# Reading a nanobody interface on FlbT

An arginine projects from a helix of FlbT, a flagellar biosynthesis repressor from Hyphomicrobiales, offering both a positive charge and a long stem to pack against. Our nanobody approaches this helix and nearby strands through its CDR1 and CDR3 loops. All structures and binding outcomes here are computational estimates, and none has been measured.

Target sequence: MRLSLRAGERVYVNGAVLRVDRKVSLELLNDATFLLETHVLQAEAATTPLRQLYFAVQTILMEPANADDARTLCRSLQAGILATVTDPDIAEGVVGAGQLVETGRLIEALKLIRGLYPAEAALMAPAPQAGAVIPELTISSVESPVHPA

Starting nanobody: QVKLEESGGGSVQTGGSLRLTCAASGRYFSDYAVGWFRQAPGKEREFVSGISASGGSTGYADSVKGRFTISRDNAKNTVDLQMNSLKPEDTAIYYCAAEYSDDIIENDIFYQYWGQGTQVTVSS

Predicted starting complex, target first:
């Protein structure tokens, strides 16, 4: 497998962090655990359910001593997300990520979870702002008739 | 989810130009970095060019620098690759790919969404 790194880019490989001072191409001659720095989620950034799931999967990959606990956490987070999520794409993706984790395909699981972030952000975003200015007029203009019994 | 389709491929003579377009459908394309990759028969797929989600950063393989230009139009959900001064060595199937990132990713294994590919053939 070939891994291209730009100048200054860092990669995590089997517990080591490597940084290159110029553009290089690396050939991995055997299977190795690796993750690009741009894809490493810091614990402080695990602020949403999907980012928490991402962090748990990342921990399986980066911290072998904690992998069993991280797998248990991953399953718990998945169950929690599936119990509450209303977006079918997120639900399907979380199931798929879990299947990838169970078969040891951790990099693919991380990639799949990242692809769900925009849908999660849309669920957490406030209503469209252009309508918010007009909703104040709309609320005044569209007063719901309330008929007390 | 993002669906990608490449267009603009075809046959040209050495020194010619082609413009490839990667058109996206689905939600949130403007949040995705886009990469162009190519694969010649019997060779590994290789990075050609990439553009960040905002379009603020671009990258190119050394073999295409100065000849290829990547750009994006998030209003149209497209990314274009202008290929000038084409050489027979540029003959390949060209793929666009998208990944949720604010950076350019040169490694194809990290891209989640892929187009079907478009053939580019450069004759002598």
């Amino acid at each position: 497998m070939r891994l291209s790194l730009r100048a200054g880019e860092r990669v995590y490989v089997n517990g080591a962090v490597l940084r290159v001072d110029r553009k290089v191409s690396l050939e991995l001659l055997n299977d190795a655990t690796f993750l690009l720095e741009t894809h490493v989620l810091q614990a402080e950034a695990a602020t949403t359910p999907l980012r928490q799931l991402y962090f748990a999967v990342q921990t399986i990959l980066m911290e072998p001593a904690n992998a069993d606990d991280a797998r248990t956490l991953c399953r718990s987070l998945q169950a929690g997300i599936l119990a509450t999520v209303t977006d079918p794409d997120i639900a399907e993706g979380v199931v798929g990520a879990g299947q990838l984790v169970e078969t040891g395909r951790l990099i693919e699981a991380l990639k799949l979870i990242r692809g769900l972030y925009p849908a999660e952000a849309a669920l957490m975003a406030p209503a469209p702002q252009a309508g918010a200015v007009i909703p104040e007029l709309t609320i005044s203009s569209v007063e719901s008739p309330v008929h007390p019994a | 989810q993002v669906k990608l389709e490449e267009s603009g491929g075809g046959s040209v003579q050495t020194g010619g130009s082609l413009r490839l377009t990667c058109a996206a459908s689905g939600r949130y394309f403007s949040d995705y970095a886009v990469g162009w990759f190519r694969q010649a028969p019997g060779k590994e797929r290789e990075f050609v060019s990439g553009i960040s989600a905002s379009g603020g950063s671009t990258g190119y393989a050394d073999s295409v620098k100065g000849r290829f230009t990547i750009s994006r139009d998030n209003a149209k959900n497209t990314v274009d690759l202008q290929m000038n001064s084409l050489k027979p060595e540029d003959t390949a199937i060209y793929y666009c790919a998208a990944e949720y990132s604010d950076d350019i990713i040169e490694n194809d294994i990290f891209y989640q969404y892929w187009g079907q590919g478009t053939q580019v053939t450069v004759s002598s």

Numbering is sequential along each chain, without an antibody scheme. Each design modifies the incumbent, the best so far, and is compared with it. Residues are the nanobody's unless marked as the target's.

## The two loops

What happens with N107T/Y111G, both in CDR3?

Prediction: a large loss. Asn107 packs against target Leu3 and Ser4 and hydrogen-bonds to the serine's backbone, while Tyr111's backbone bonds to target Lys111. The variant has no reliable pose, and either substitution could be responsible.

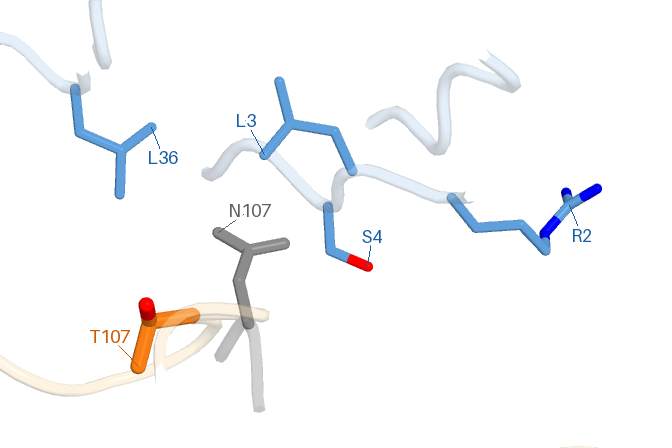
N107T overlaid on the incumbent's pose by target Leu3 and Ser4, with the old side chain gray, the new orange and target residues blue. Here and below, any dashes link polar atoms that lie close in one sampled model; only those that persist from model to model count as bonds in the text.

How does Y28S/E99D, spanning CDR1 and CDR3, fare?

Prediction: a large gain, making this the incumbent. Ser28 gives up tyrosine's packing on target Pro118, Ala119 and Ala122. Asp99 keeps the salt bridge to target Arg114 and adds a hydrogen bond to target His39, while Tyr100 and Ser101 gain bonds to target Arg51 and Thr38, respectively. The shorter acid may seat CDR3 better, though neither substitution is tested alone.

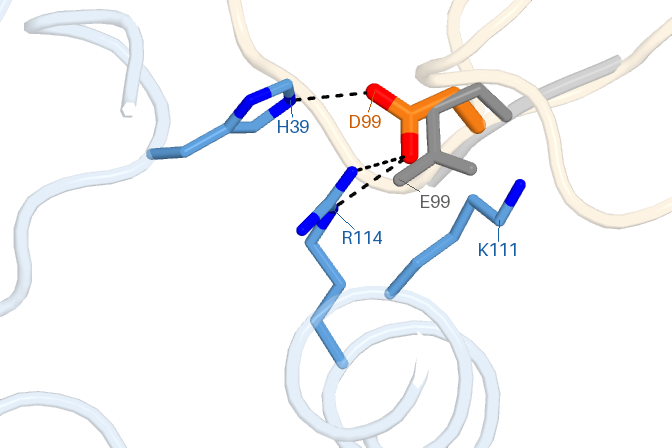
E99D with target His39, Lys111 and Arg114.

## Along CDR3

What does N107W/I109V/F110N do?

Prediction: it is severely damaging. No dependable pose emerges. In the incumbent, Ile109 touches target Met1 and Phe34, and Phe110 lies against target Phe34, Leu36 and His39. Smaller replacements may leave this largely hydrophobic patch uncovered, but Asn107 changes too.

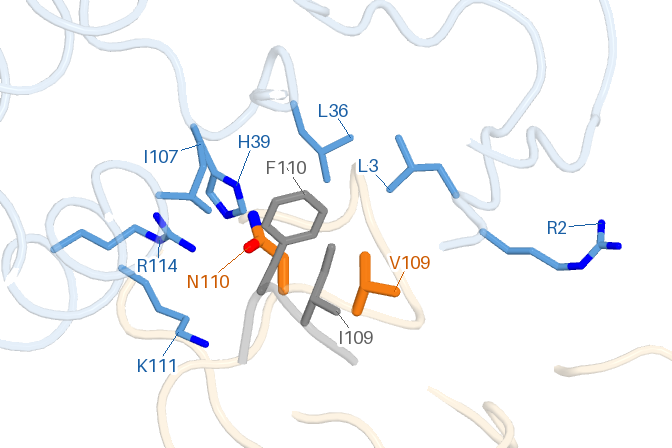
F110N and I109V overlaid on the incumbent's pose near target Leu36, His39 and Lys111.

What about Y100N alone?

Prediction: a large loss. Tyr100 bonds to target Arg51 and packs on target Arg114, Tyr117 and Pro118. Asparagine loses the bond and only grazes that trio, suggesting that the ring's reach and breadth matter.

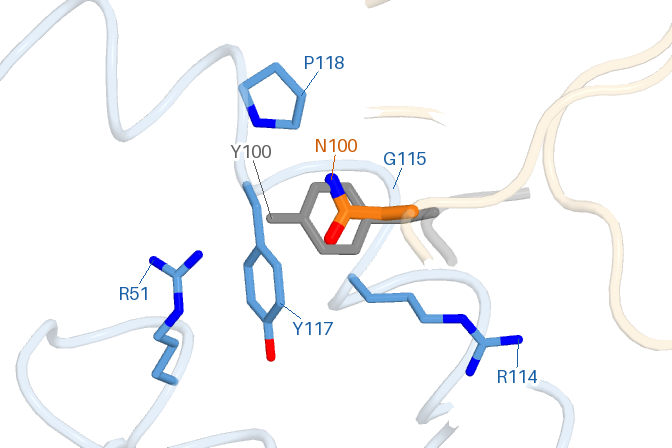
Y100N among target Arg51, Arg114, Tyr117 and Pro118.

How does Y111W compare?

Prediction: strongly damaging. The backbone bond to target Lys111 survives, but Asp99, Tyr100 and Ser101 lose their bonds to target His39, Arg51 and Thr38. The larger ring may disturb the loop's shape.

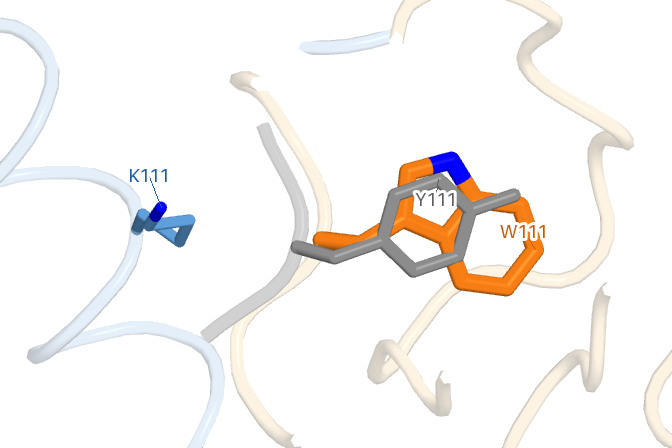
Y111W beside target Lys111.

What follows from Q112M, near the end of CDR3?

Prediction: it is tolerated, with little change, and the incumbent stays. Glutamine packs on target Lys111 and Gly115, methionine on target Lys111 and Leu112. One modest contact seems to replace another.

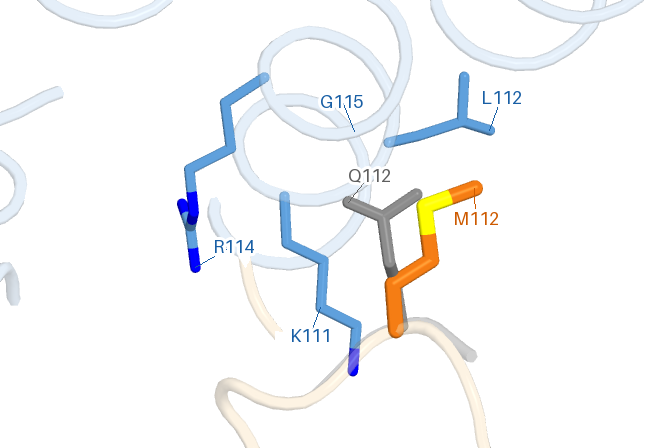
Q112M near target Lys111, Leu112 and Gly115.

What if neighbors change together, in D99S/Y100W?

Prediction: a large loss, with no trustworthy pose. Serine lacks the charge that pairs with target Arg114, and tryptophan lacks the hydroxyl that probably reaches target Arg51. Their separate costs are unknown.

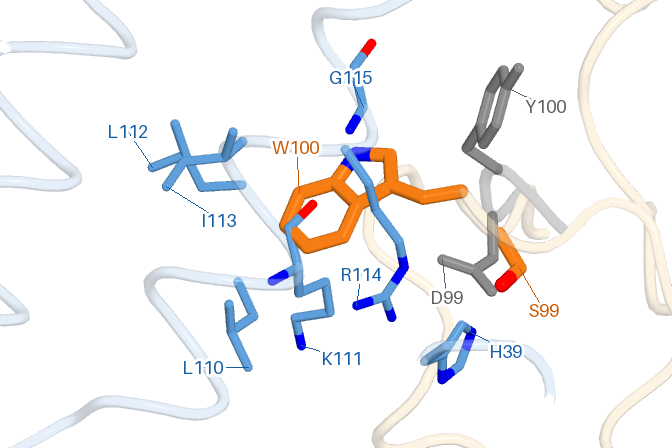
Y100W and D99S overlaid on the incumbent's pose near target His39 and Arg114.

## Around the target's Arg114 helix

Where does Y32W/N107K/Q112Y, touching both loops, lead?

Prediction: to a large loss. Trp32 still packs on target Pro118 but lacks tyrosine's bond to the backbone of target Gly115. Lys107 trades target Leu3 and Ser4 for target Met1, and Tyr112 adds packing on target Leu112. Asp31 and Tyr100 lose touch with target Pro118, so the harm may be distributed.

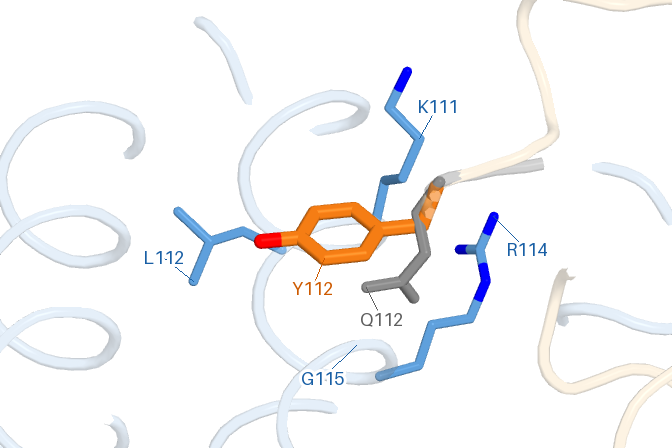
Q112Y beside target Lys111, Leu112 and Gly115.

What comes of Y32M/D99N/Y111E?

Prediction: heavily damaging, and the pose is unresolved. Two aromatic rings go, along with the charge facing target Arg114. Any of these could contribute.

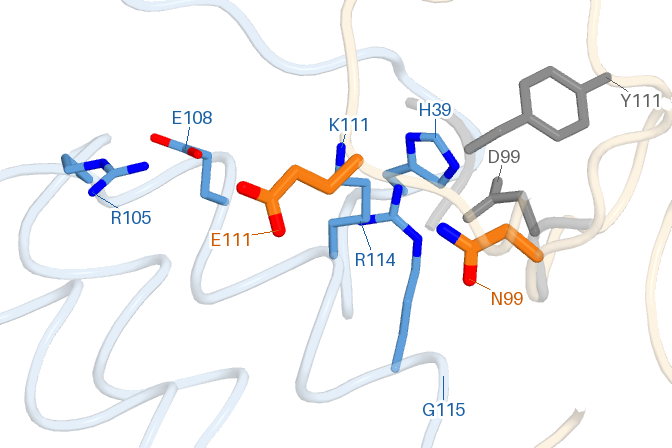
D99N and Y111E overlaid on the incumbent's pose near target His39, Lys111 and Arg114.

How does glutamine do in Y100Q?

Prediction: a large loss. Of tyrosine's partners, only target Tyr117 remains, and CDR1 sheds contacts, including Tyr32's bond to target Gly115. As with asparagine, an amide appears a poor stand-in for the ring.

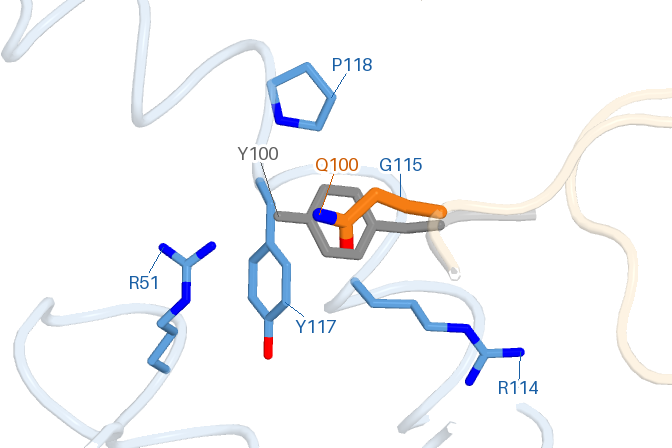
Y100Q among target Arg51, Arg114, Tyr117 and Pro118.

What is the effect of S28Y/Y32F/Q112M?

Prediction: advantageous, and all three carry forward. Restored Tyr28 covers target Pro118, Ala119 and Ala122, where serine had no lasting contact. Phe32 packs on target Gly115 and Pro118 without tyrosine's hydrogen bond, and Met112 again meets target Leu112. Arg27 loses its salt bridge to target Asp87. Since Q112M alone changed little, the CDR1 rings on this nonpolar surface are the likelier explanation.

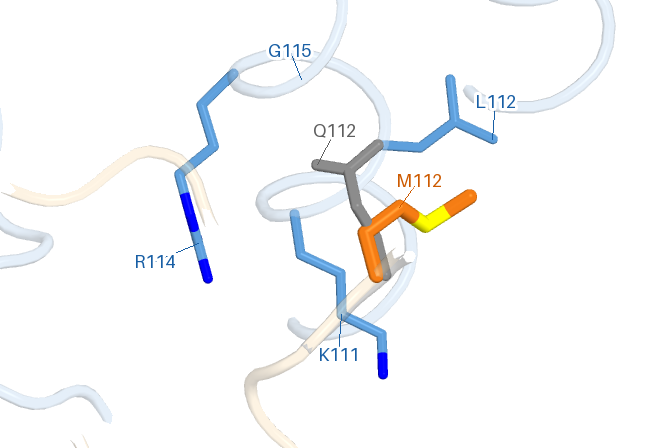
Q112M with target Lys111, Leu112 and Gly115.

## Near target Leu36, Thr38 and His39

How does N107W/I109D/F110N play out in CDR3?

Prediction: a large loss. Trp107 spreads over target Met1, Leu3 and Phe34 but forfeits the bond to target Ser4. Asp109 keeps its backbone bond to target Lys111 and loses its packing. Asn110 gains a bond to target His39 but leaves target Phe34 and Ile107. Polar groups probably suit this greasy patch poorly, though no substitution is isolated.

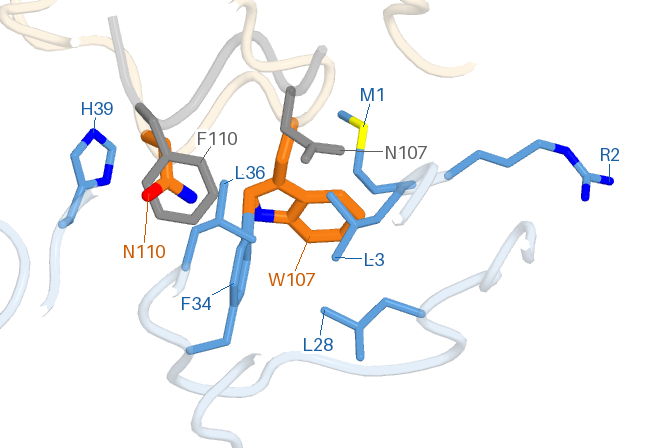
F110N and N107W near target Leu3, Phe34, Leu36 and His39.

What does I105T, in mid-CDR3, bring?

Prediction: a gain, and a new incumbent. Threonine packs on target Leu36 just as isoleucine does, so the local contact does not explain it. Elsewhere, Asp99 now packs on target His39 and Tyr100's backbone bonds to target Arg114, while a few packing contacts lapse. The loop may settle differently.

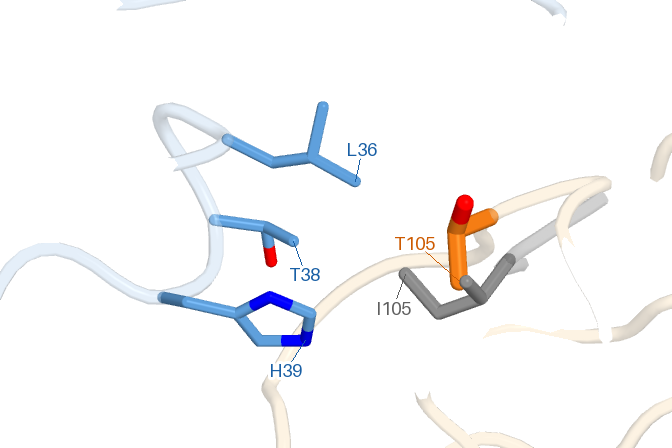
I105T near target Leu36, Thr38 and His39.

What happens when R27Y/S101F puts a ring in each loop?

Prediction: a large loss. Position 27 only brushes the target with either residue. Phe101 swaps serine's bond to target Thr38 for packing on target His39, and Tyr100 loses its bonds to target Arg51 and Arg114. Crowding at 101 is a plausible but unconfirmed cause.

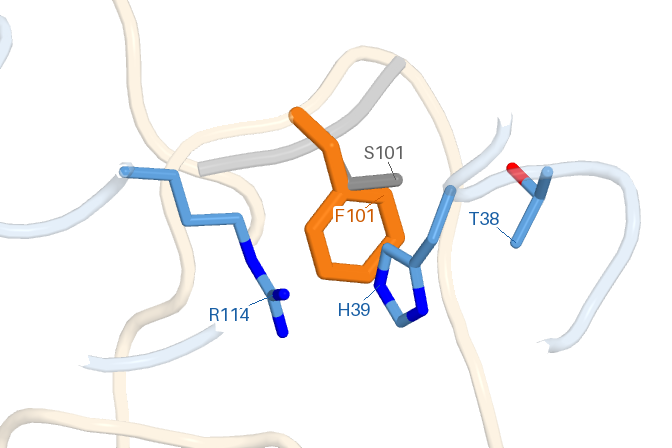
S101F near target Thr38, His39 and Arg114.

How does D103T/I104V/Y111F fare in CDR3?

Prediction: severely damaging. Thr103 still bonds to target Thr38 but cannot keep aspartate's salt bridge to target Arg6, and the shorter Val104 scarcely reaches that arginine. Phe111 loses the backbone bond to target Lys111. A loosened hold on either basic residue could explain the result.

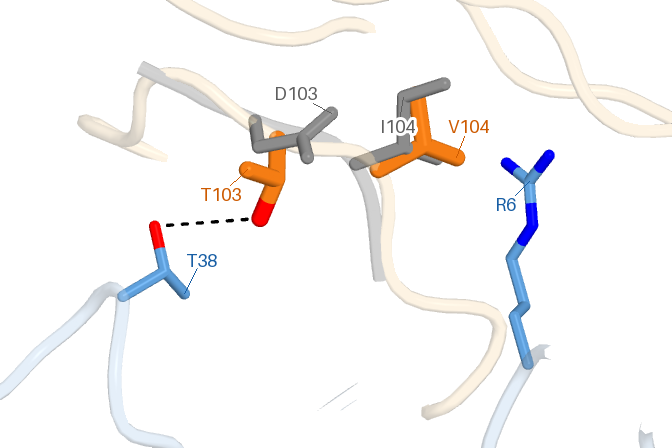
D103T and I104V beside target Arg6 and Thr38.

## What FlbT asks of a binder

The best design carries Y32F/E99D/I105T/Q112M, a large predicted gain over the start, with a confidently modelled interface.

Final nanobody: QVKLEESGGGSVQTGGSLRLTCAASGRYFSDFAVGWFRQAPGKEREFVSGISASGGSTGYADSVKGRFTISRDNAKNTVDLQMNSLKPEDTAIYYCAADYSDDITENDIFYMYWGQGTQVTVSS

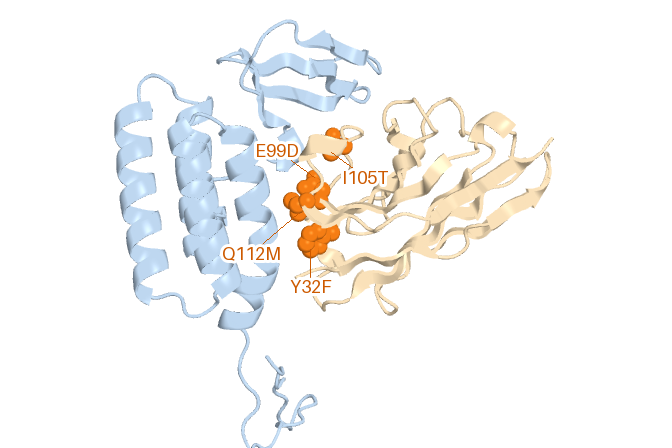
The final complex, with the target pale blue, the nanobody pale orange and side chains that differ from the start as orange spheres.

The predictions favor Tyr100 reaching target Arg51 while covering target Arg114, Tyr117 and Pro118. Single substitutions also support tyrosine over tryptophan at 111 and threonine over isoleucine at 105, while 112 accepts glutamine or methionine.

Combined substitutions give less certain guidance. They favor acids at 99 and 103, facing target Arg114 and Arg6, and small polar side chains at 101 and 107, bonding to target Thr38 and Ser4. They also favor hydrophobic Ile109 and Phe110 against the target's strands, and aromatic rings at 28 and 32 over target Pro118.

The models argue against amides at 100, neutralizing those acids, polar groups at 109 and 110, and extra bulk at 101, 107 or 111.